# Mutations at the interface of a nanobody and an AbiEii toxin

Target, the AbiEii nucleotidyltransferase toxin from Chloroflexota: MVSDAYRTVLRRLVSELDGVNWVLTGSLSFALRGLPLEPHDIDIQTDQAGAYMIERRFAAQVQRPVTFVESDRMRSYLGALLLDGLTVEIMGDIQKRPETGDWEPPVELYRYKRYIDIAGMRVPVLSLAYEAEAYRRMGRLERAEMLRRAALQEA

Starting binder, a nanobody of 122 residues: QVQLQESGGGLVQAGGSLRLSCAVSGSTRDLVITDWYRQAPGKQRELVASLSNLGRTNYADSVKGRFTITRDNAKNTVYLQMNSLKPEDTAVYYCHAVYWWDFSPLDREHYWGQGTQVTVSS

Here is the predicted structure of the unmutated complex.
């Protein structure tokens, strides 16, 4: 079950990020949607503008300023907040590069944004169907199937 | 497999300088951020300086203009040049690295060094 600490931070995010193009993703999102997972961090996906808007609105809680980074297969505007002892990871305009080819365009979040109602909050989340396909592409087939089944129950 | 080893700490008088080194063993291909943090007794660990693999730097306000983070790619080593040291800079300094492996938004891994003591006497 998701602890009160996560719910408190999440409520603050929902309240303070009005007008920002963001979604909750990762283990907290999955746990809130009924999957038997232990959340670790709070993971937010957004666009470039949203990453800097989040940084500005939480300026006193920035643990690591937003900066653009690029690994072999991933690039993004990464930042981190520390809210009430919990890390909030910020990922703006995530782009992926397959082994052969160019960088894929950033995910158009509006296509895959969904909402869940939790404890009186309306939380923007990344579509479970989208996440299931992403895990399938990574070869994480058990997680992908778990997410696919959960996506069918939401539909 | 990734290990970070700090060196260069020590005792120095106020106004002096030190240069910390963080040697990275293992591949740096997917290393995206290298940071210096510090922790004084009784205080929370705080970011001092950050360097992205694309060259962007960020500094805590308390050290701007006095500290410089740089990287020597040939040696896989990140440096923190600390000038005009103050007693308030006394802390254990930690090297921190963020790796972003593979084709996954969530596969970021964090590595920490053991820390090196910096003591600034008045």
């Amino acid at each position: 079950m998701v602890s009160d600490a996560y719910r408190t931070v999440l409520r603050r995010l929902v309240s303070e990020l009005d007008g920002v193009n963001w979604v909750l993703t990762g283990s907290l999102s999955f746990a809130l949607r009924g999957l038997p997972l232990e959340p670790h961090d709070i993971d937010i996906q957004t666009d470039q503008a949203g990453a800097y808007m989040i940084e500005r609105r939480f300026a006193a809680q920035v643990q690591r300023p937003v900066t653009f980074v690029e690994s072999d297969r991933m690039r993004s505007y990464l930042g981190a907040l520390l809210l009430d002892g919990l890390t909030v990871e910020i990922m703006g305009d995530i782009q992926k590069r397959p082994e052969t080819g160019d960088w894929e365009p950033p995910v158009e979040l509006y296509r895959y944004k969904r909402y869940i109602d939790i404890a009186g909050m309306r939380v923007p989340v990344l579509s479970l169907a989208y996440e299931a396909e992403a895990y399938r592409r990574m070869g994480r087939l058990e997680r992908a199937e778990m997410l696919r089944r959960a996506a069918l129950q939401e539909a | 497999q990734v290990q970070l080893q700090e060196s260069g700490g020590g005792l120095v008088q106020a106004g002096g300088s030190l240069r910390l080194s963080c040697a990275v063993s293992g591949s740096t291909r997917d290393l995206v951020i290298t940071d210096w943090y510090r922790q004084a007794p009784g205080k929370q660990r705080e970011l001092v300086a950050s360097l992205s693999n694309l060259g962007r730097t960020n500094y805590a306000d308390s050290v701007k203009g006095r500290f410089t983070i740089t990287r020597d790619n040939a040696k896989n080593t990140v440096y923190l040049q600390m000038n005009s040291l103050k007693p308030e800079d006394t802390a254990v300094y930690y090297c921190h690295a963020v790796y972003w492996w593979d084709f996954s938004p969530l596969d970021r891994e964090h590595y920490w060094g053991q820390g090196t003591q910096v003591t600034v006497s008045s």

The binder's CDR1 and CDR2 meet the target around the T67–E70 strand and the S71–M74 loop. CDR3 reaches across nonpolar target residues, including M74, L78 and M91, toward acidic D43 and E89 and toward M138 and R140. Numbering is sequential along each chain, rather than by an antibody scheme.

All structures and binding effects here are computed, not measured. Each step mutates the best design so far, which is replaced only when a variant improves on it. Mutations come in pairs, so their individual effects remain uncertain.

## CDR3 and its flanking loops

Step 1. In this model, R56L/R108D appears to leave the binder far worse at binding the target. Binder R108 in CDR3 forms salt bridges with target D43 and E89 and lies against L78 and M91, whereas R56 in CDR2 only grazes the target. The variant cannot be placed reliably, so its contacts are unknown. An aspartate facing two acids is a plausible cause.

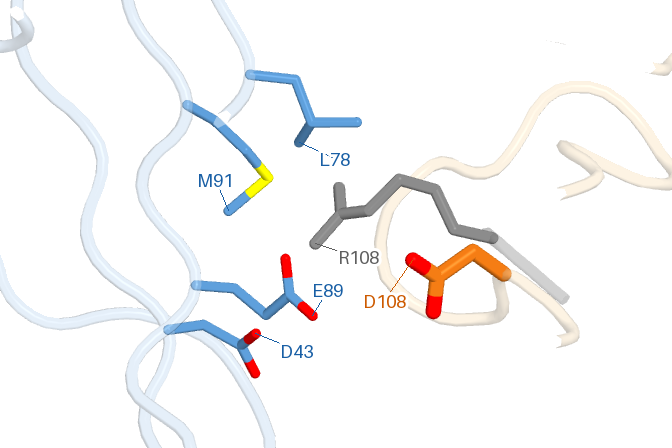
R108D beside target D43, L78, E89 and M91, with the old side chain gray, the new one orange and target residues blue. Each close-up shows one of several predicted models, with close polar atoms joined by dashes; some don't hold up in repeat predictions, and the text doesn't count them.

Step 2. The W100M/F103Y variant is expected to bind about as tightly as the starting design. Binder W100 in CDR3 spreads over target V69, M74, R75, S76 and L78. Methionine retains only the M74 packing and the backbone hydrogen bond to S71, while position 103 stays peripheral. The full indole ring seems dispensable.

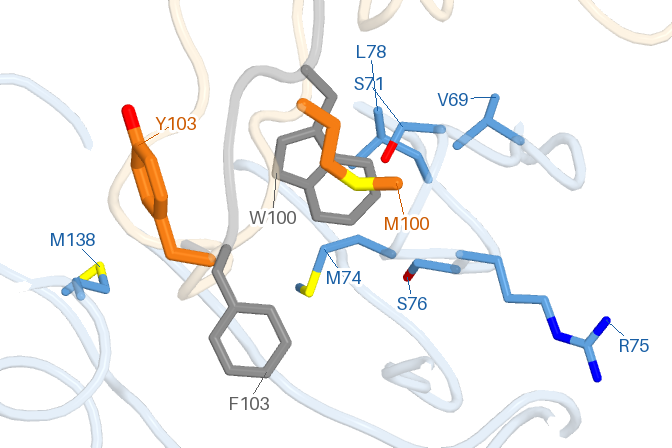
W100M and F103Y with target V69, S71, M74, L78 and M138.

Step 3. W100Y/R108M is predicted to leave complex formation about as favorable as before. Binder Y100 covers target V69 and M74 and adds a hydrogen bond to S76. M108 gives up the salt bridges but rests on L78, E89 and M91. A flexible, neutral chain is thus tolerated at 108, at least alongside Y100. The starting design remains the reference.

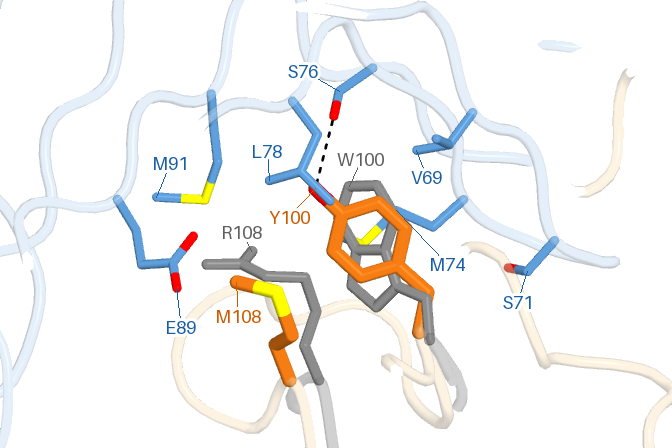
W100Y and R108M with target V69, M74, S76, L78, E89 and M91.

Step 4. D30N/H110Y gives a better predicted binder. In CDR3, H110 hardly reaches the target, but the longer tyrosine hydrogen-bonds to target D41 and E89. In CDR1, N30 remains at the margin, though it removes a negative charge near target D72. Either change could help, despite some lost packing by binder W100 and R108. Both mutations are carried forward.

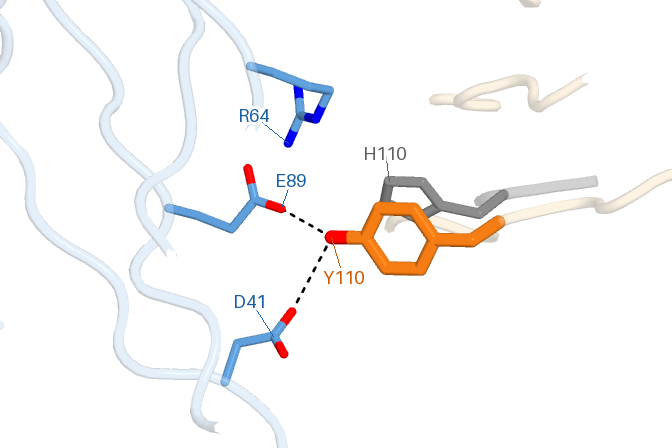
H110Y with target D41, R64 and E89.

Step 5. For the L54N/R108F variant, the interface is predicted to bind far worse. Binder L54 in CDR2 lies along target F68, V69 and E70, and R108 now pairs with D41 as well as D43 and E89. No dependable binding arrangement emerges for the variant. Asparagine may serve the strand poorly, and a rigid ring may not fit among the acids as methionine does.

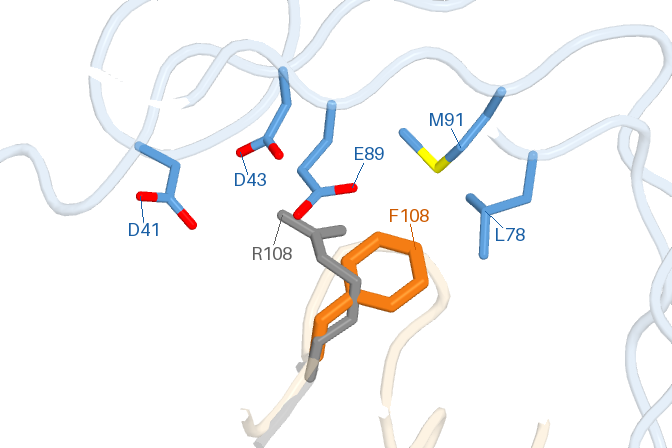
R108F with target D41, D43, L78, E89 and M91.

Step 6. With W100T/P105K, the modelled hold on the target loosens sharply. Binder T100 loses the broad tryptophan footprint and merely brushes target S71. In CDR3, P105 sits on target M74, I94 and K96, but lysine makes little contact. A short polar residue and a charged one probably match this largely nonpolar surface poorly, and losing proline may also relax the loop.

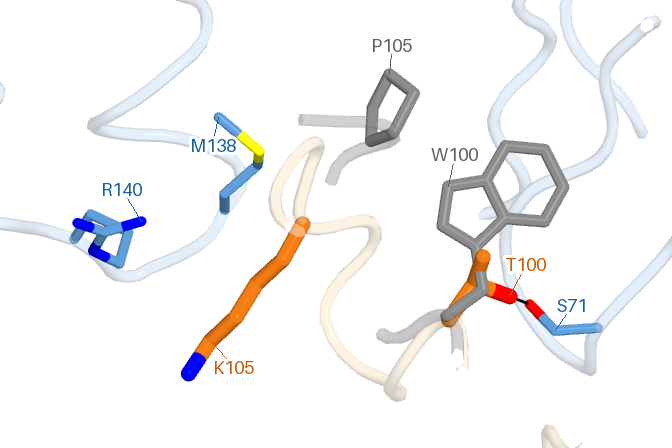
P105K and W100T with target S71, M138 and R140, the old binder overlaid on the new pose.

## CDR2 and the target strand

Step 7. S52R/D107E appears, in this model, to make binding far worse. In CDR3, E107 preserves the salt bridge that D107 makes with target R140. In CDR2, the bulky R52 settles on target T67, while binder L54 loses V69 and E70, and R56 loses F68. This suggests that arginine pushes CDR2 off the strand, although a cost from E107 cannot be excluded.

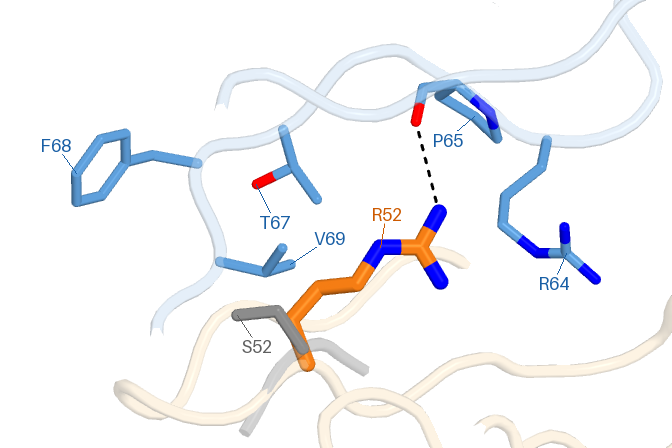
S52R with target R64, P65, T67, F68 and V69.

Step 8. The N53F/L54F variant is expected to bind much less tightly than the best design so far. Binder F53 cannot reproduce the hydrogen bond from N53 to the target E70 backbone. F54 shifts from F68 and V69 toward S71 and D72, and framework Y37 loses its hydrogen bond to the target Q63 backbone. The adjacent rings seem to disturb how the binder sits on the strand.

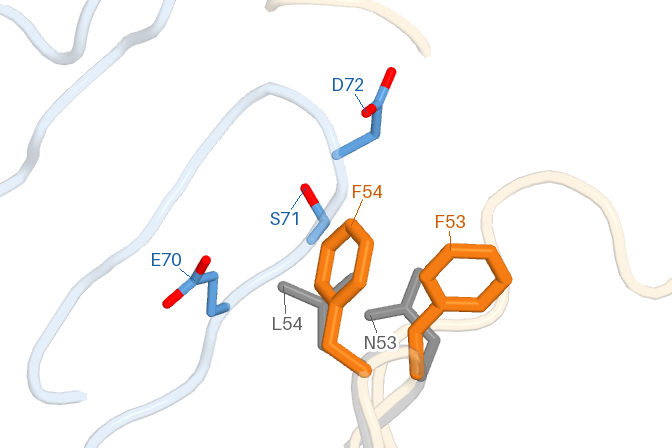
L54F and N53F with target E70, S71 and D72, the old binder overlaid on the new pose.

Step 9. I33L/L54I has little predicted effect on complex formation. Binder L33 in CDR1 still meets target V69, and I54 keeps F68 while giving up V69 and E70. Both swaps conserve size and hydrophobicity, which may explain why they are tolerated. Neither is retained.

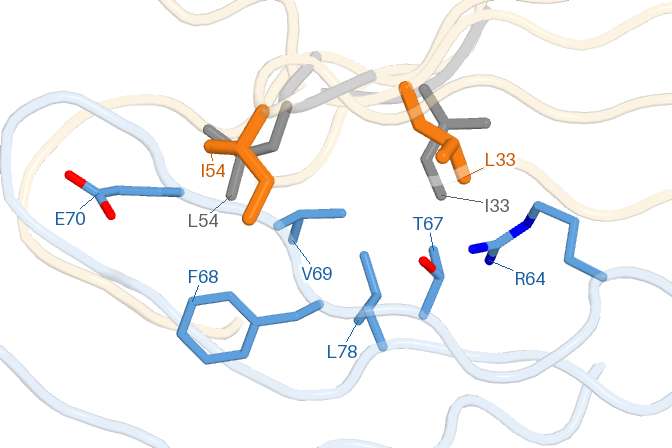
I33L and L54I with target R64, F68, V69, E70 and L78.

## CDR3 among the target's charges

Step 10. D102S/R108D yields a worse predicted binder. Serine removes the like-charge pairing of binder D102, in CDR3, with target D72, but finds no lasting contact. D108 replaces the salt bridges with a negative charge close to target E89. Both variants carrying R108D fare poorly, consistent with repulsion from the acidic patch.

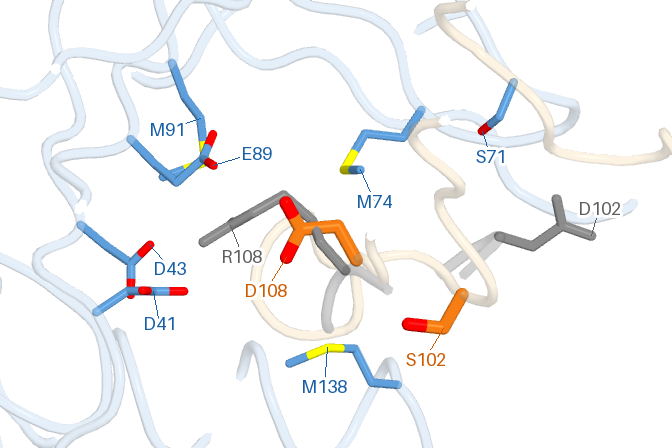
R108D and D102S with target D41, D43, M74, E89 and M91.

Step 11. For D102L/P105L, the computed interface binds much as before. Binder L102 leans on target R73, and L105 keeps M74 and K96 while exchanging I94 for M138. Proline is therefore not essential at 105, and nonpolar character may matter more. Removing the charge at 102 again brings no net gain, so the step 4 design stands.

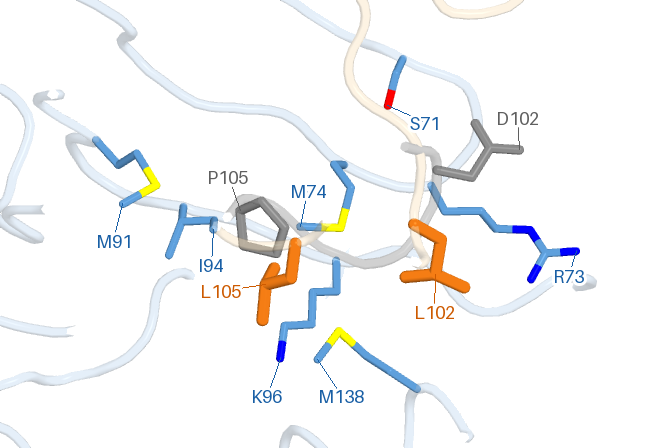
P105L and D102L with target R73, M74, I94, K96 and M138.

## The junction of CDR1 and CDR3

Step 12. With V32F/W100N, the predicted hold becomes far weaker. Binder V32 in CDR1 rests on target V69 and S71, and phenylalanine extends to M74 and L78. N100, however, keeps only M74. The added ring evidently does not compensate. As in step 6, a small polar residue at 100 accompanies a large loss, though F32 may contribute.

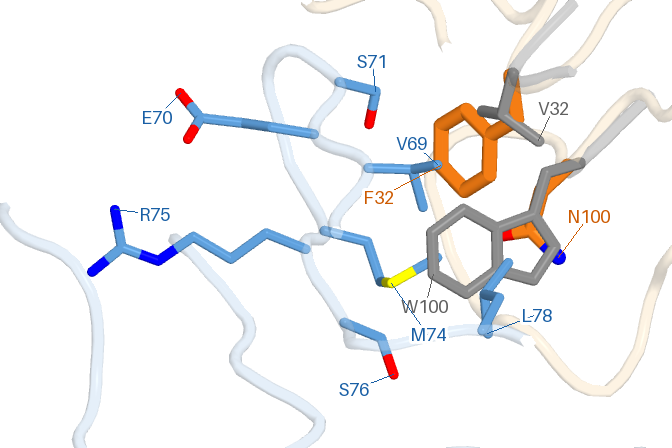
V32F and W100N with target V69, S71, M74, S76 and L78.

Step 13. In this model, V32N/W101E leaves the binder far worse at binding. Binder N32 keeps target V69 but loses S71, the R29 salt bridge to target D72 disappears, and L54 leaves V69. New hydrogen bonds from binder D102 to the target D72 and R73 backbone do not rescue it. A polar residue at 32 may unsettle CDR1. Position 101 in CDR3 only skims M74 in either form, so contacts say little about its role.

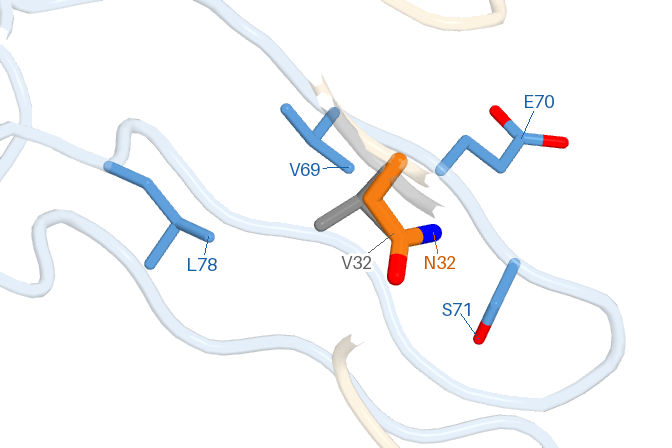
V32N with target V69, E70, S71 and L78.

## The interface around CDR3

Step 14. The V98L/F103A variant is predicted to bind more tightly than the best design so far. Both new CDR3 side chains make only glancing contact, L98 near target R64 and L78, and A103 near M138 and R140. Binder N30 gains packing on target D72 and W100 on S71, while D107 loses its salt bridge to R140. The contacts do not clearly explain the gain, which may reflect a change in loop shape. Both mutations are kept.

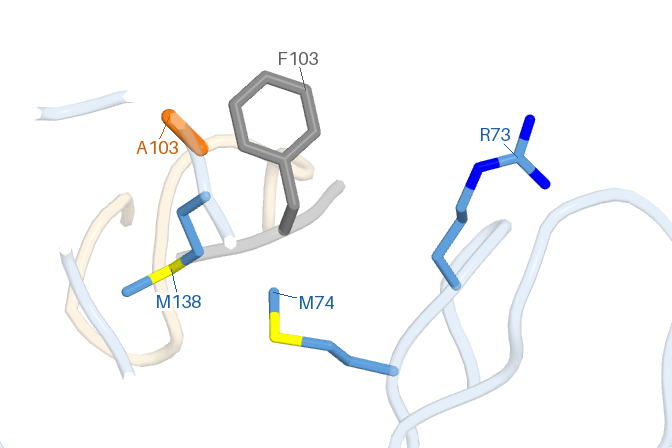
F103A with target R73, M74 and M138.

Step 15. N30L/L98H is expected to disfavor complex formation strongly. Binder N30 by now packs against target S71 and D72 and hydrogen-bonds to the D72 backbone, all of which leucine essentially gives up. H98 stays marginal, and binder V32 and W100 lose their packing on S71. The return of the D107–R140 salt bridge does not offset this, suggesting that the grip on the target loop matters more.

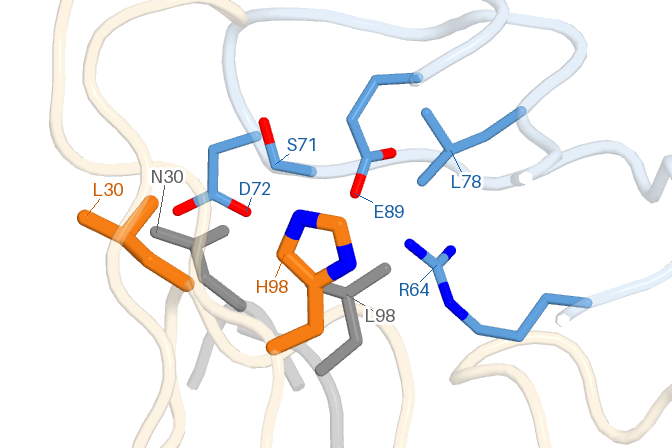
N30L and L98H with target R64, S71, D72, L78 and E89.

Step 16. W100L/D107M produces a better predicted binder. Binder L100 has a smaller footprint than tryptophan but keeps target M74 and L78. D107 has no persistent contact in the preceding design, whereas methionine lies against target Y135, M138 and R140. Binder D102 also moves away from target D72 to form salt bridges with R73 and R140. The new packing and better charge pairing plausibly account for the gain, and both mutations are kept.

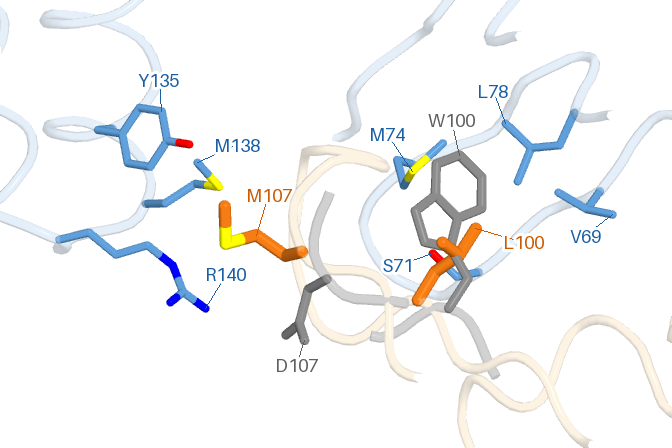
W100L and D107M with target M74, L78, Y135, M138 and R140.

## The complex and what the target favors

The best design overall is D30N/V98L/W100L/F103A/D107M/H110Y, which is predicted to bind far better than the start: QVQLQESGGGLVQAGGSLRLSCAVSGSTRNLVITDWYRQAPGKQRELVASLSNLGRTNYADSVKGRFTITRDNAKNTVYLQMNSLKPEDTAVYYCHALYLWDASPLMREYYWGQGTQVTVSS

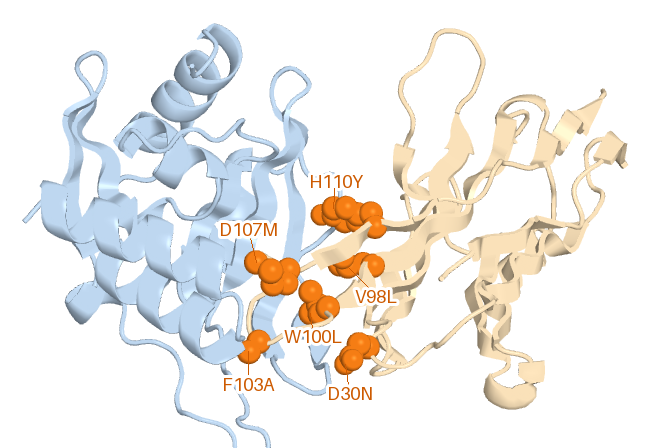
The whole final complex, with the target pale blue, the binder pale orange and side chains that differ from the start as orange spheres.

The predictions favor a nonpolar CDR3 center. Binder position 100 needs a sizeable, largely hydrophobic side chain over target M74, with leucine, methionine, tyrosine and tryptophan all accommodated. Proline or leucine suits 105, L106 lies on target G26, D43 and M91, and methionine at 107 covers Y135 and M138. Alanine suffices at 103.

Around this center, they favor complementary polar groups. Binder R108 pairs with target D41, D43 and E89, although methionine is tolerated. Y110 hydrogen-bonds to E89 and, in the final model, R64, while D102 pairs with R73 and R140. In CDR1, R29 and N30 hold target D72. Along the strand, the models favor compact aliphatic residues at binder 32, 33 and 54, with N53 bonding to the target E70 backbone.

The changes to avoid, each seen only within a pair, are an acid or aromatic ring at binder 108, small polar residues at 100, lysine at 105, bulky side chains at 52–54, and phenylalanine or asparagine at 32. Asparagine at 54 and leucine at 30 also accompany large predicted losses.